Student: The target is the GAF domain of the cyclic di-GMP phosphodiesterase PA2567 from Pseudomonas aeruginosa.

Target sequence: DEVFEEILAAATSYFQTPIALISILDHQRQWFRASIGLDIRQTPRRDSFCAYAILGKGVFEVADATLDPRFRDNPYVQGEPRIRFYAGAPLATAEGLNLGSLCVIDREPRGPLAERDVAMLEHFARLVMA

Starting antibody Fv: VH: QVQLVQSGAEVKKPGASVKVSCKASGYSFARAVYNWMRQAPGQGLEWMGWIYLPSGKITYADKFQGRVTFTLDTSISTAYMELSRLRSDDTAVYYCARDSSSLLALEYWGQGTLVTVSS VL: DVVMTQSPLSLPVTLGQPASISCRSSQSDVLNPIIQALHWYLQKPGQSPQLLIYLASFRFSGVPDRFSGSGSGTDFTLKISRVEAEDVGVYYCMQSLVKLDTFGQGTKLEIK

The predicted pose of the binder on its target:
Amino acid sequence: DEVFEEILAAATSYFQTPIALISILDHQRQWFRASIGLDIRQTPRRDSFCAYAILGKGVFEVADATLDPRFRDNPYVQGEPRIRFYAGAPLATAEGLNLGSLCVIDREPRGPLAERDVAMLEHFARLVMA
Amino acid sequence: QVQLVQSGAEVKKPGASVKVSCKASGYSFARAVYNWMRQAPGQGLEWMGWIYLPSGKITYADKFQGRVTFTLDTSISTAYMELSRLRSDDTAVYYCARDSSSLLALEYWGQGTLVTVSS
Amino acid sequence: DVVMTQSPLSLPVTLGQPASISCRSSQSDVLNPIIQALHWYLQKPGQSPQLLIYLASFRFSGVPDRFSGSGSGTDFTLKISRVEAEDVGVYYCMQSLVKLDTFGQGTKLEIK
């Protein structure tokens, strides 16, 4: 969808990340509804960062996936795209159910997002759900 | 490291209100979920709800809906819990705890604030 | 509403012996079948609770490897392979489900 691609372009520009995704989870898989910087369209759910992001109440962040016991052996951390930094805002329904995430990803580690950056990622997620 | 320091013990009469503060020191305030719990003497932990920074989104546990209010003052990195229309069974130690949104669990806990409600 | 049921509520253990604590949820998280938002906390006497295990099975930094967590669906277990004196306290499970958090009743571990 052109709207989703525009939102991801804004996100990659604001965060200066090579990758931004709108991902949706089902029971077994992560599906990329839209993507920038990544050619694959789906992964197993067990390999997704999104499956963790939807458990949170706000933006989920991993500063360096190689140092995180949840992700250091992940095939997308050890192999391409060699994820290091992840930040994902849950895509929540009006009922509060998290269907997936809007995320930005970098191949380099990053420090914690500032307050305004967290708010901006959540704003993009709200635009996706509108 | 993040440290959560809560306001001091309070003694209140039934019908009054109490406001407990929870000041975070350190850098990481931008993506935190502040949770409030209480523990009556000799009892287990009871979750009261959470407030999320930066949006200010709130969820209150049903039991406290209508009596509890969470607020934030970001300029001084402080979360607040106010409980109104106090009853003797509100006597408890009140805790704030913080989810940094990285671990998805309550990594940091305040020292607790004893609130005693007695006539 | 979710109800978290812990067993046993009181757990006397001989030093050096294993201990096991069960936590059962009244509801499974059907939207999160692989990764479980279930956490274990220890409240030592006179202290605030501290995180031990997050997301069912990950040990928090500094937690000894004699602690392990497991489980899925509605049934979760915390195990201590060899109980030491500093393990005394009350253990709580907590589940986050649809943005609501619920603690179990607690399990008091004592050295007999």
């Amino acid at each position: 969808d052109e709207v989703f691609e525009e939102i991801l372009a804004a996100a990659t520009s604001y965060f200066q990340t090579p990758i931004a995704l709108i991902s949706i989870l089902d029971h077994q898989r992560q599906w990329f509804r839209a993507s920038i910087g990544l050619d694959i369209r789906q992964t197993p759910r067990r390999d997704s960062f999104c499956a963790y992001a939807i458990l949170g109440k706000g933006v989920f962040e991993v500063a360096d996936a190689t140092l995180d016991p949840r992700f250091r052996d992940n095939p997308y951390v050890q192999g391409e795209p060699r994820i290091r930094f992840y930040a994902g805002a849950p895509l929540a329904t009006a009922e509060g159910l998290n269907l997936g995430s809007l995320c930005v990803i970098d191949r380099e580690p990053r420090g914690p997002l500032a307050e305004r950056d967290v708010a901006m990622l959540e704003h993009f997620a709200r635009l996706v759900m509108a | 490291q993040v440290q959560l320091v809560q306001s001091g013990a309070e003694v209140k009469k039934p019908g009054a209100s109490v406001k407990v503060s929870c000041k975070a020191s350190g850098y990481s305030f931008a993506r935190a979920v502040y949770n409030w719990m209480r523990q009556a003497p000799g009892q287990g932990l009871e979750w009261m709800g959470w407030i999320y920074l930066p949006s200010g989104k709130i969820t209150y546990a049903d039991k406290f809906q209508g009596r509890v209010t969470f607020t934030l003052d970001t300029s001084i990195s402080t979360a607040y819990m106010e409980l109104s229309r106090l009853r003797s069974d509100d006597t408890a130690v009140y805790y704030c705890a913080r989810d940094s949104s990285s671990l998805l669990a309550l990594e940091y806990w305040g020292q607790g604030t004893l609130v005693t409600v007695s006539s | 509403d979710v109800v978290m049921t812990q067993s046993p509520l009181s757990l006397p253990v001989t030093l050096g012996q294993p201990a096991s604590i069960s936590c059962r949820s009244s509801q499974s998280d059907v939207l999160n079948p692989i990764i479980q938002a279930l956490h274990w906390y220890l409240q030592k006497p006179g202290q605030s609770p501290q995180l031990l295990i997050y997301l069912a099975s990950f040990r928090f930094s500094g937690v000894p490897d004699r602690f392990s967590g497991s489980g899925s669906g509605t049934d979760f277990t915390l195990k201590i392979s060899r109980v030491e004196a500093e393990d005394v306290g009350v253990y709580y499970c907590m589940q986050s489900l649809v943005k609501l958090d619920t603690f179990g009743q607690g399990t008091k571990l004592e050295i007999k």

All the structures and binding outcomes here are computed predictions, not measurements.

The first trial is light-chain Phe58→Tyr, numbering sequentially along each chain. The phenylalanine rests against target Pro69 and Arg70. What happens to predicted binding?

Tutor: Nothing really; it's roughly unchanged. Tyrosine keeps both contacts and adds a hydrogen bond to target Tyr52, which apparently contributes little. The starting design stays.

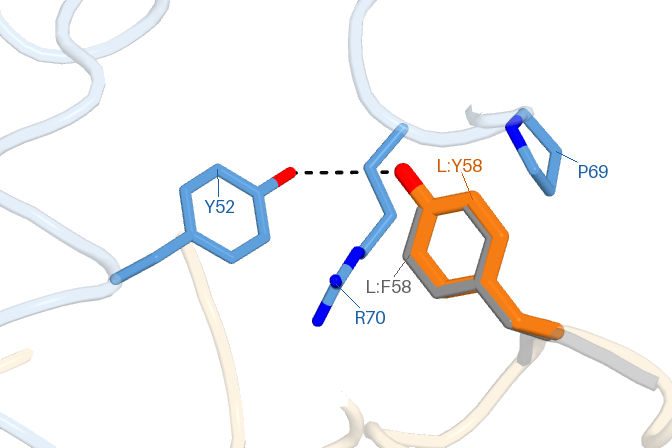
Light-chain Phe58→Tyr beside target Tyr52, Pro69 and Arg70, with the old side chain gray, the new one orange and target residues blue. Dashes in these pictures mark polar contacts in a single prediction; some don't hold up in repeat predictions, and the text doesn't count them.

Student: Take heavy-chain Tyr52→Ile, Ser101→Val and Ser102→Gln. The tyrosine touches target Gly58 and hydrogen-bonds to Glu122 and the Val59 backbone. Ser101 grazes target Val59 through Glu61, and Ser102 hydrogen-bonds to target Glu61 and Arg70. Is this a stronger or a weaker candidate?

Tutor: Far weaker, the prediction says, so it is dropped. The variant cannot be placed reliably on the target, which leaves no new contacts to interpret.

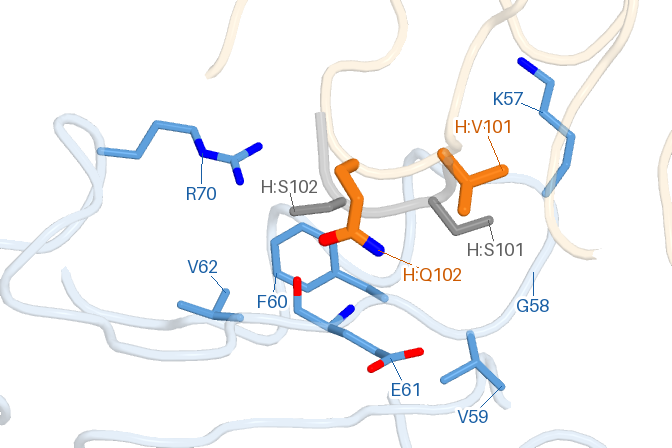
Heavy-chain Ser102→Gln and Ser101→Val with target Lys57 through Val62 and Arg70.

Student: Next come heavy-chain Ser102→Thr and light-chain Ile35→Val and Phe58→Tyr. Ile35 lies against target Tyr52 and Leu55. Briefly, the effect on binding?

Tutor: Essentially none is predicted, so we keep the start. Threonine preserves serine's hydrogen bonds, valine keeps isoleucine's partners and adds target Ala51, and Tyr58 again bonds to target Tyr52. These conservative changes seem to leave the fit intact.

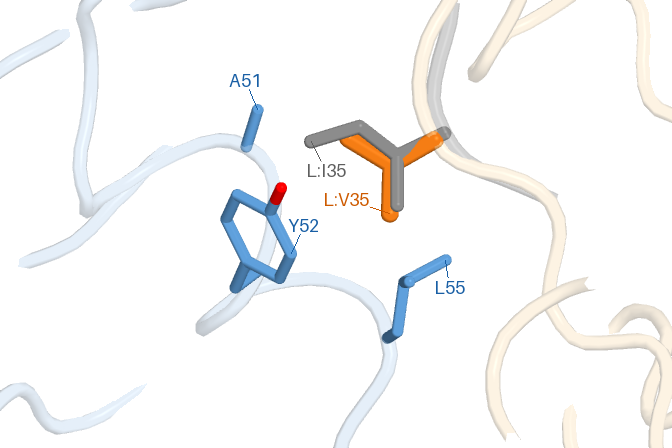
Light-chain Ile35→Val beside target Ala51, Tyr52 and Leu55.

Student: Now combine heavy-chain Ser102→Thr with light-chain Ile34→Asp and Ile35→Val. Ile34 leans on target Arg45 and Arg46. Positive, negative or null for affinity?

Tutor: Null, by the prediction, and the start stays. Thr102 and Val35 behave as before. Asp34 forms a salt bridge with target Arg45, and heavy-chain Asp99 forms one with target Lys57. However, heavy-chain Tyr52 loses target Glu122, so gains and losses may cancel.

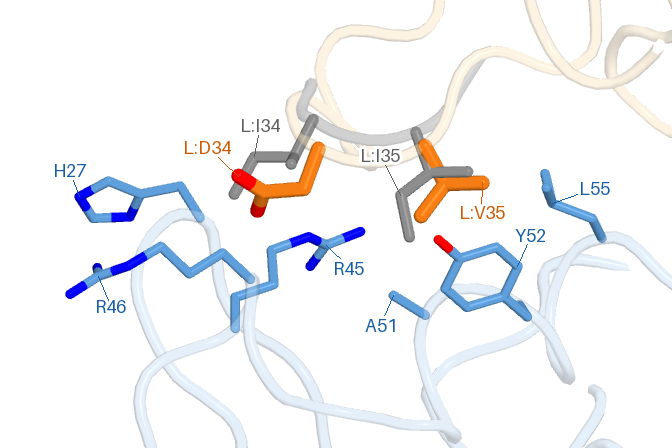
Light-chain Ile35→Val and Ile34→Asp with target Arg45, Arg46, Tyr52 and Leu55.

Student: Consider heavy-chain Asp99→Glu with light-chain Ile34→Asp and Phe58→Tyr. In the starting design, Asp99 in CDR-H3 has no stable contact with the target. Is binding diminished?

Tutor: No, it is predicted to be enhanced, and this becomes the best design so far. Glu99 forms a salt bridge with target Lys57, Asp34 touches target Arg46, and Tyr58 stays on target Pro69 and Arg70. Glutamate's extra methylene may help it reach the lysine, but its effect is not isolated. All three substitutions carry forward.

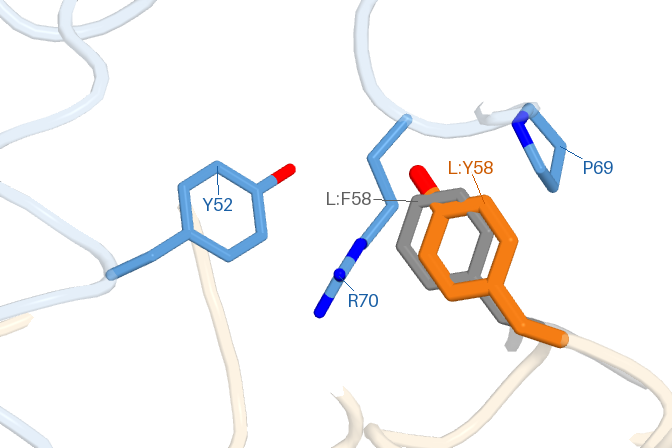
Light-chain Phe58→Tyr with target Tyr52, Pro69 and Arg70.

Student: On that design, try heavy-chain Ala30→Arg, Tyr52→Gln and Ser102→Tyr. Ala30 touches target Glu115, Tyr52 bonds to target Val59 and Glu122, and Ser102 to target Glu61 and Arg70. True or false: this binds about as well as the best design so far?

Tutor: False; it is predicted to bind far worse and is set aside. Arg30 gains a salt bridge to target Glu115, but Gln52 merely touches target Lys57. Tyr102 bonds to target Asp68, while it and heavy-chain Ser101 both lose the Glu61 backbone. The lost hydrogen bonds probably outweigh the additions.

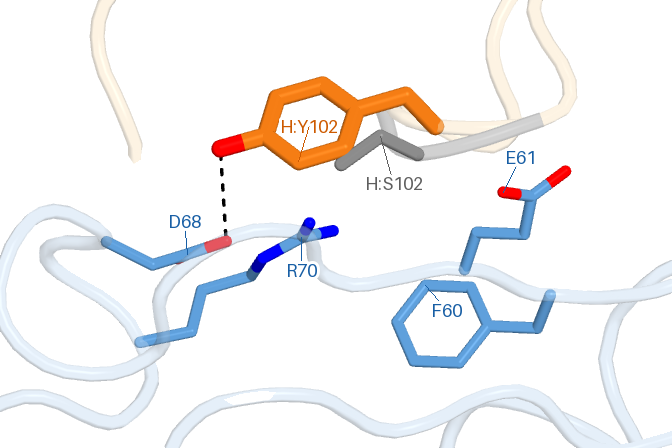
Heavy-chain Ser102→Tyr among target Phe60, Glu61, Asp68 and Arg70.

Student: What happens with heavy-chain Ser101→Phe and Ser102→Trp, plus light-chain Leu55→Lys? Both serines hydrogen-bond to the target's Glu61 backbone, and the leucine sits against target Tyr52.

Tutor: Predicted binding gets much weaker, and we keep none of them. No dependable bound arrangement emerges. Large rings may not fit where CDR-H3 approaches the target's strand, but that is conjecture, and the lysine could also matter.

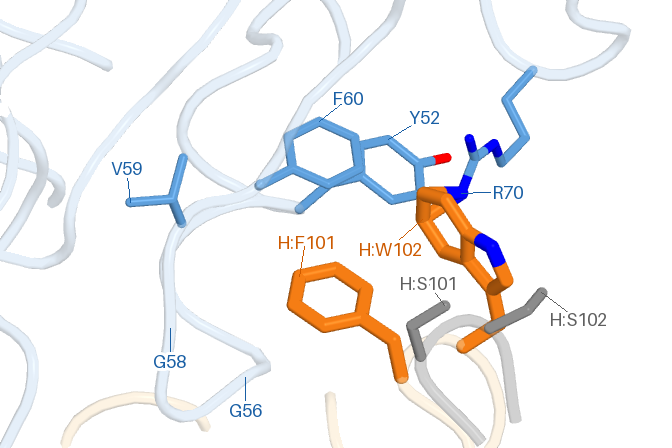
Heavy-chain Ser102→Trp and Ser101→Phe, with the old binder laid onto the new pose, near target Tyr52, Val59, Phe60 and Arg70.

Student: Would heavy-chain Tyr52→Gln alone make a stronger or a weaker candidate? It removes the CDR-H2 ring that contacts target Gly58, Val59 and Glu122.

Tutor: Weaker, it seems from the prediction, so tyrosine stays. Glutamine hydrogen-bonds to target Glu122 and the Lys57 backbone, but loses the Val59 bond and the packing against Gly58 and Glu122. This suggests the site wants the ring as well as a polar tip.

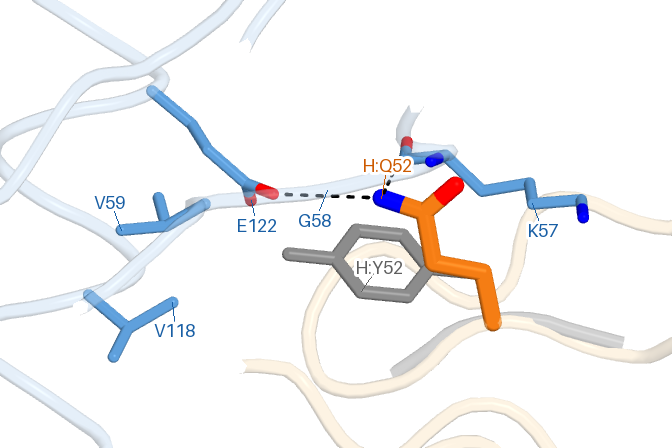
Heavy-chain Tyr52→Gln with target Lys57, Gly58, Val59 and Glu122.

Student: Briefly, what about heavy-chain Pro54→Met and Leu104→Tyr with light-chain Pro33→Phe? Pro54 touches target Val118 and Ala119, Leu104 nestles among target Tyr52, Leu55 and Phe60, and Pro33 meets target Arg45.

Tutor: They impair predicted binding and are dropped. The old partners remain, Tyr104 adds target Gly56 and a bond to the Tyr52 backbone, and Phe33 adds target His27. Yet heavy-chain Ser101 and Ser102 lose their bonds to target Glu61. Extra bulk may displace CDR-H3, or removing prolines may loosen the other loops.

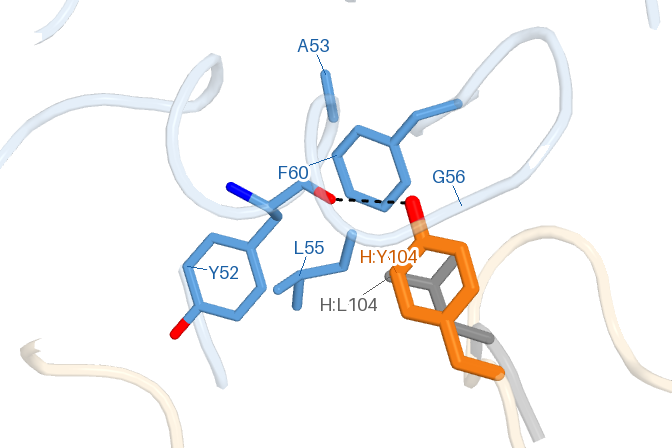
Heavy-chain Leu104→Tyr beside target Tyr52, Leu55, Gly56 and Phe60.

Student: How would you rate heavy-chain Glu99→Asp with light-chain Asn32→Phe and Asp34→Glu? Glu99 pairs with target Lys57, Asn32 bonds to target Arg45 and touches Leu55, and Asp34 touches target Arg46.

Tutor: Strongly negative for predicted affinity, so none is kept. Asp99 loses the salt bridge. Phe32 trades its hydrogen bond for hydrophobic contact with target Leu25, Ile54 and Leu55, while Glu34 pairs with target Arg45. Heavy-chain Ser101 and Ser102 again release target Glu61. The polar losses plausibly matter, though no single substitution can be blamed.

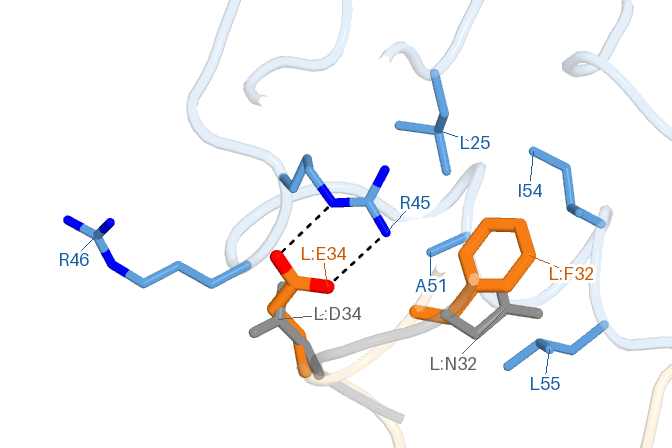
Light-chain Asn32→Phe and Asp34→Glu with target Leu25, Arg45, Arg46, Ile54 and Leu55.

Student: Light-chain Ser96, in CDR-L3, hydrogen-bonds to target Lys57. Does Ser96→Glu diminish binding?

Tutor: No, predicted binding is about the same, and serine stays. Glutamate makes a salt bridge to that lysine, but heavy-chain Glu99 and light-chain Asp101 already pair with it, so another acid may be redundant.

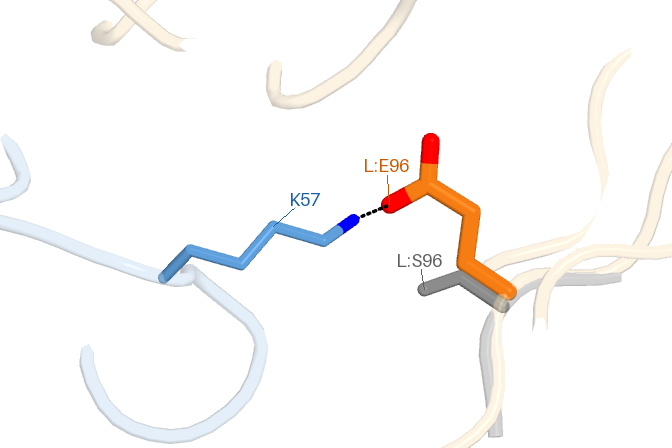
Light-chain Ser96→Glu next to target Lys57.

Student: Light-chain Asp34→Glu, by itself, lengthens the acid that touches target Arg46. True or false: binding stays about equal?

Tutor: True, as modelled, so aspartate remains. Glutamate touches the same arginine without forming a salt bridge, and the extra reach seems to offer nothing here.

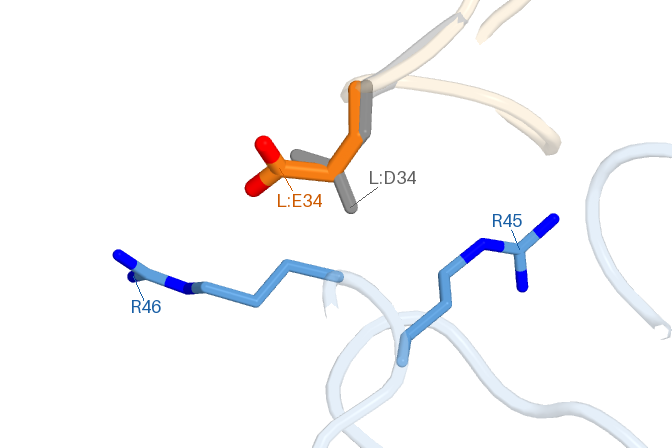
Light-chain Asp34→Glu beside target Arg45 and Arg46.

Student: What happens if we go with light-chain Ile35→Val alone? This CDR-L1 isoleucine now rests on Ala51, Tyr52 and Leu55 of a target helix.

Tutor: Predicted binding improves slightly, making this the best design so far. Valine touches the same residues, and neighbouring Asp34 gains contact with target Arg45. A smaller side chain may let the loop settle, but the effect is modest and did not show in the earlier combinations.

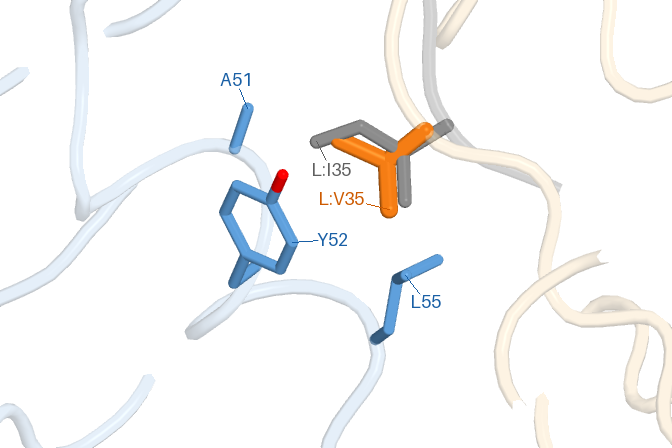
Light-chain Ile35→Val with target Ala51, Tyr52 and Leu55.

Student: Would light-chain Tyr58→Trp be a stronger or a weaker candidate? The tyrosine, in CDR-L2, covers target Pro69 and Arg70.

Tutor: Neither; it is predicted to be equivalent, and tyrosine stays. Tryptophan covers the same pair, so this target loop apparently has little use for a larger ring.

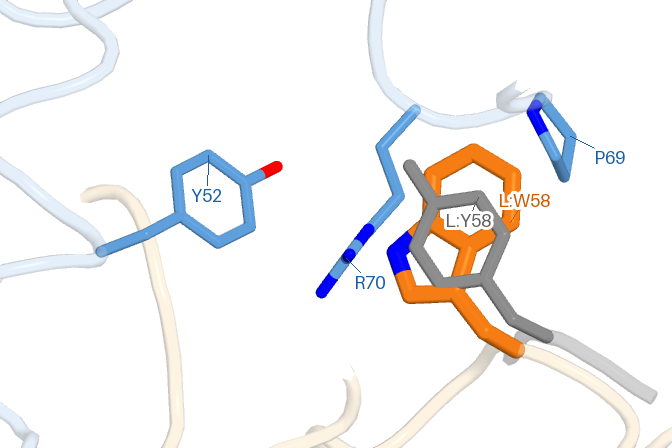
Light-chain Tyr58→Trp near target Tyr52, Pro69 and Arg70.

Student: Now heavy-chain Leu103→Glu with light-chain Lys99→Leu and Asp101→Tyr. Leu103 only brushes target Arg70, Lys99 skims several target residues including Gly96 and Asn98, and Asp101 forms a salt bridge with target Lys57. In brief, the effect?

Tutor: They severely impair predicted binding and are discarded. Glu103 and Leu99 hardly engage the target. Tyr101 touches and hydrogen-bonds to target Lys57 but cannot balance its charge. Losing that salt bridge is a plausible cause, although the other substitutions may contribute.

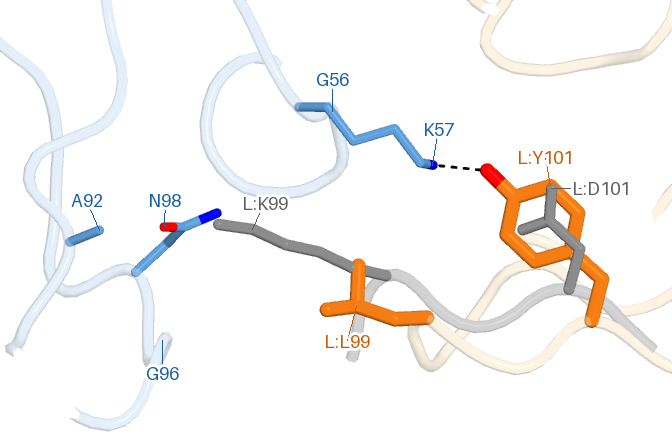
Light-chain Lys99→Leu and Asp101→Tyr with target Gly56, Lys57, Gly96 and Asn98.

Student: Rate heavy-chain Arg31→Lys and Lys57→Arg with light-chain Leu31→Phe. Arg31 pairs with target Glu61 and contacts Leu113 through Glu115 and Val118. Heavy-chain Lys57 grazes the target's own Lys57, and Leu31's backbone bonds to target Arg45.

Tutor: Most likely null, on the prediction, so none is adopted. Lys31 keeps the salt bridge, Arg57 adds one to target Glu122, and Phe31 keeps the backbone bond while reaching target His27. In possible compensation, heavy-chain Tyr52 loses its bond to target Val59, and heavy-chain Leu104 loses target Leu55.

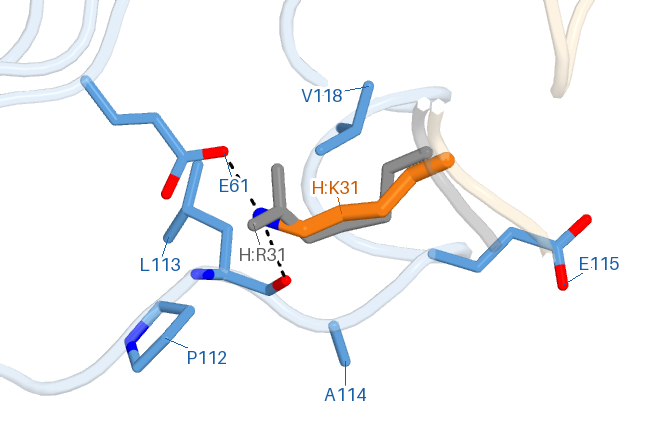
Heavy-chain Arg31→Lys with target Glu61, Leu113, Glu115 and Val118.

Student: Is binding diminished by heavy-chain Ala32→Tyr, Ser102→Thr and Leu106→Ile? Ser102 bonds to target Glu61 and Arg70, while the other two make no lasting target contact.

Tutor: No, the prediction is enhanced binding, and all three join the best design so far. Thr102 keeps the bond to the target's Glu61 backbone and its own backbone bond to Arg70. Heavy-chain Ser101 gains contacts with target Glu61, and light-chain Lys99 bonds to the target's Gly96 backbone. Tyr32 and Ile106 still lack steady target contacts. The set may help shape the loops, but the contacts cannot apportion credit.

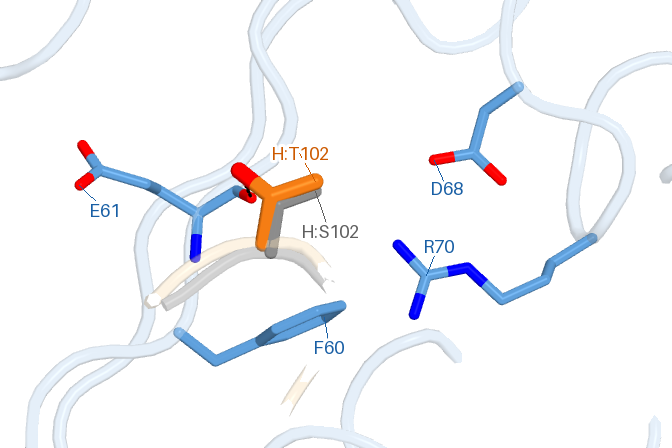
Heavy-chain Ser102→Thr among target Phe60, Glu61, Asp68 and Arg70.

Student: Take heavy-chain Leu53→Tyr and Thr102→Ser with light-chain Tyr58→Asn. Leu53 has no regular target partner, Thr102 has the bonds just described, and Tyr58 covers target Pro69 and Arg70. True or false: binding is about equal?

Tutor: True, by the prediction, so the best design so far stands. Tyr53 finds no steady partner either, Ser102 regains a hydrogen bond to target Arg70, and Asn58 keeps Arg70 but loses Pro69. Neither threonine nor the ring seems essential in this combination.

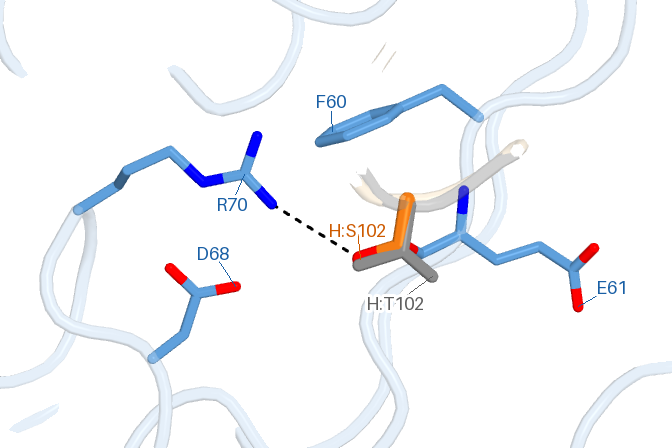
Heavy-chain Thr102→Ser with target Phe60, Glu61, Asp68 and Arg70.

Student: Which design ranks best overall?

Tutor: The one with heavy-chain Ala32→Tyr, Asp99→Glu, Ser102→Thr and Leu106→Ile, and light-chain Ile34→Asp, Ile35→Val and Phe58→Tyr. It is predicted to bind far better than the start, and its interface is modelled with confidence.

Its sequence: VH: QVQLVQSGAEVKKPGASVKVSCKASGYSFARYVYNWMRQAPGQGLEWMGWIYLPSGKITYADKFQGRVTFTLDTSISTAYMELSRLRSDDTAVYYCARESSTLLAIEYWGQGTLVTVSS VL: DVVMTQSPLSLPVTLGQPASISCRSSQSDVLNPDVQALHWYLQKPGQSPQLLIYLASYRFSGVPDRFSGSGSGTDFTLKISRVEAEDVGVYYCMQSLVKLDTFGQGTKLEIK

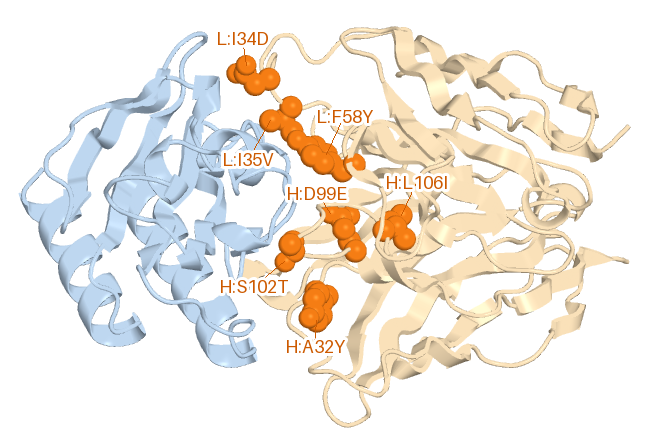
The whole final complex, with the target pale blue, the binder pale orange and side chains that differ from the start as orange spheres.

Student: What does this target want from a binder?

Tutor: The predictions favor small hydroxyl-bearing residues against the target's Glu61 strand: serine at heavy-chain 101, and serine or threonine at 102. They favor acids around target Lys57, namely heavy-chain Glu99 and light-chain Asp101, and a positive side chain at heavy-chain 31 for target Glu61. Heavy-chain Tyr52 supplies both packing and hydrogen bonds near target Gly58, Val59 and Glu122.

The target's Tyr52 and Leu55 patch suits modest hydrophobic residues, such as heavy-chain Leu104 and light-chain Val35. Light-chain positions 34 and 58 are more permissive.

The predictions argue against replacing heavy-chain Tyr52 and, with evidence only from combined substitutions, against bulky residues at heavy-chain 101 and 102 or giving up a salt bridge to target Lys57. Above all, they disfavor adding contacts at the expense of the hydrogen bonds to the target's Glu61 backbone.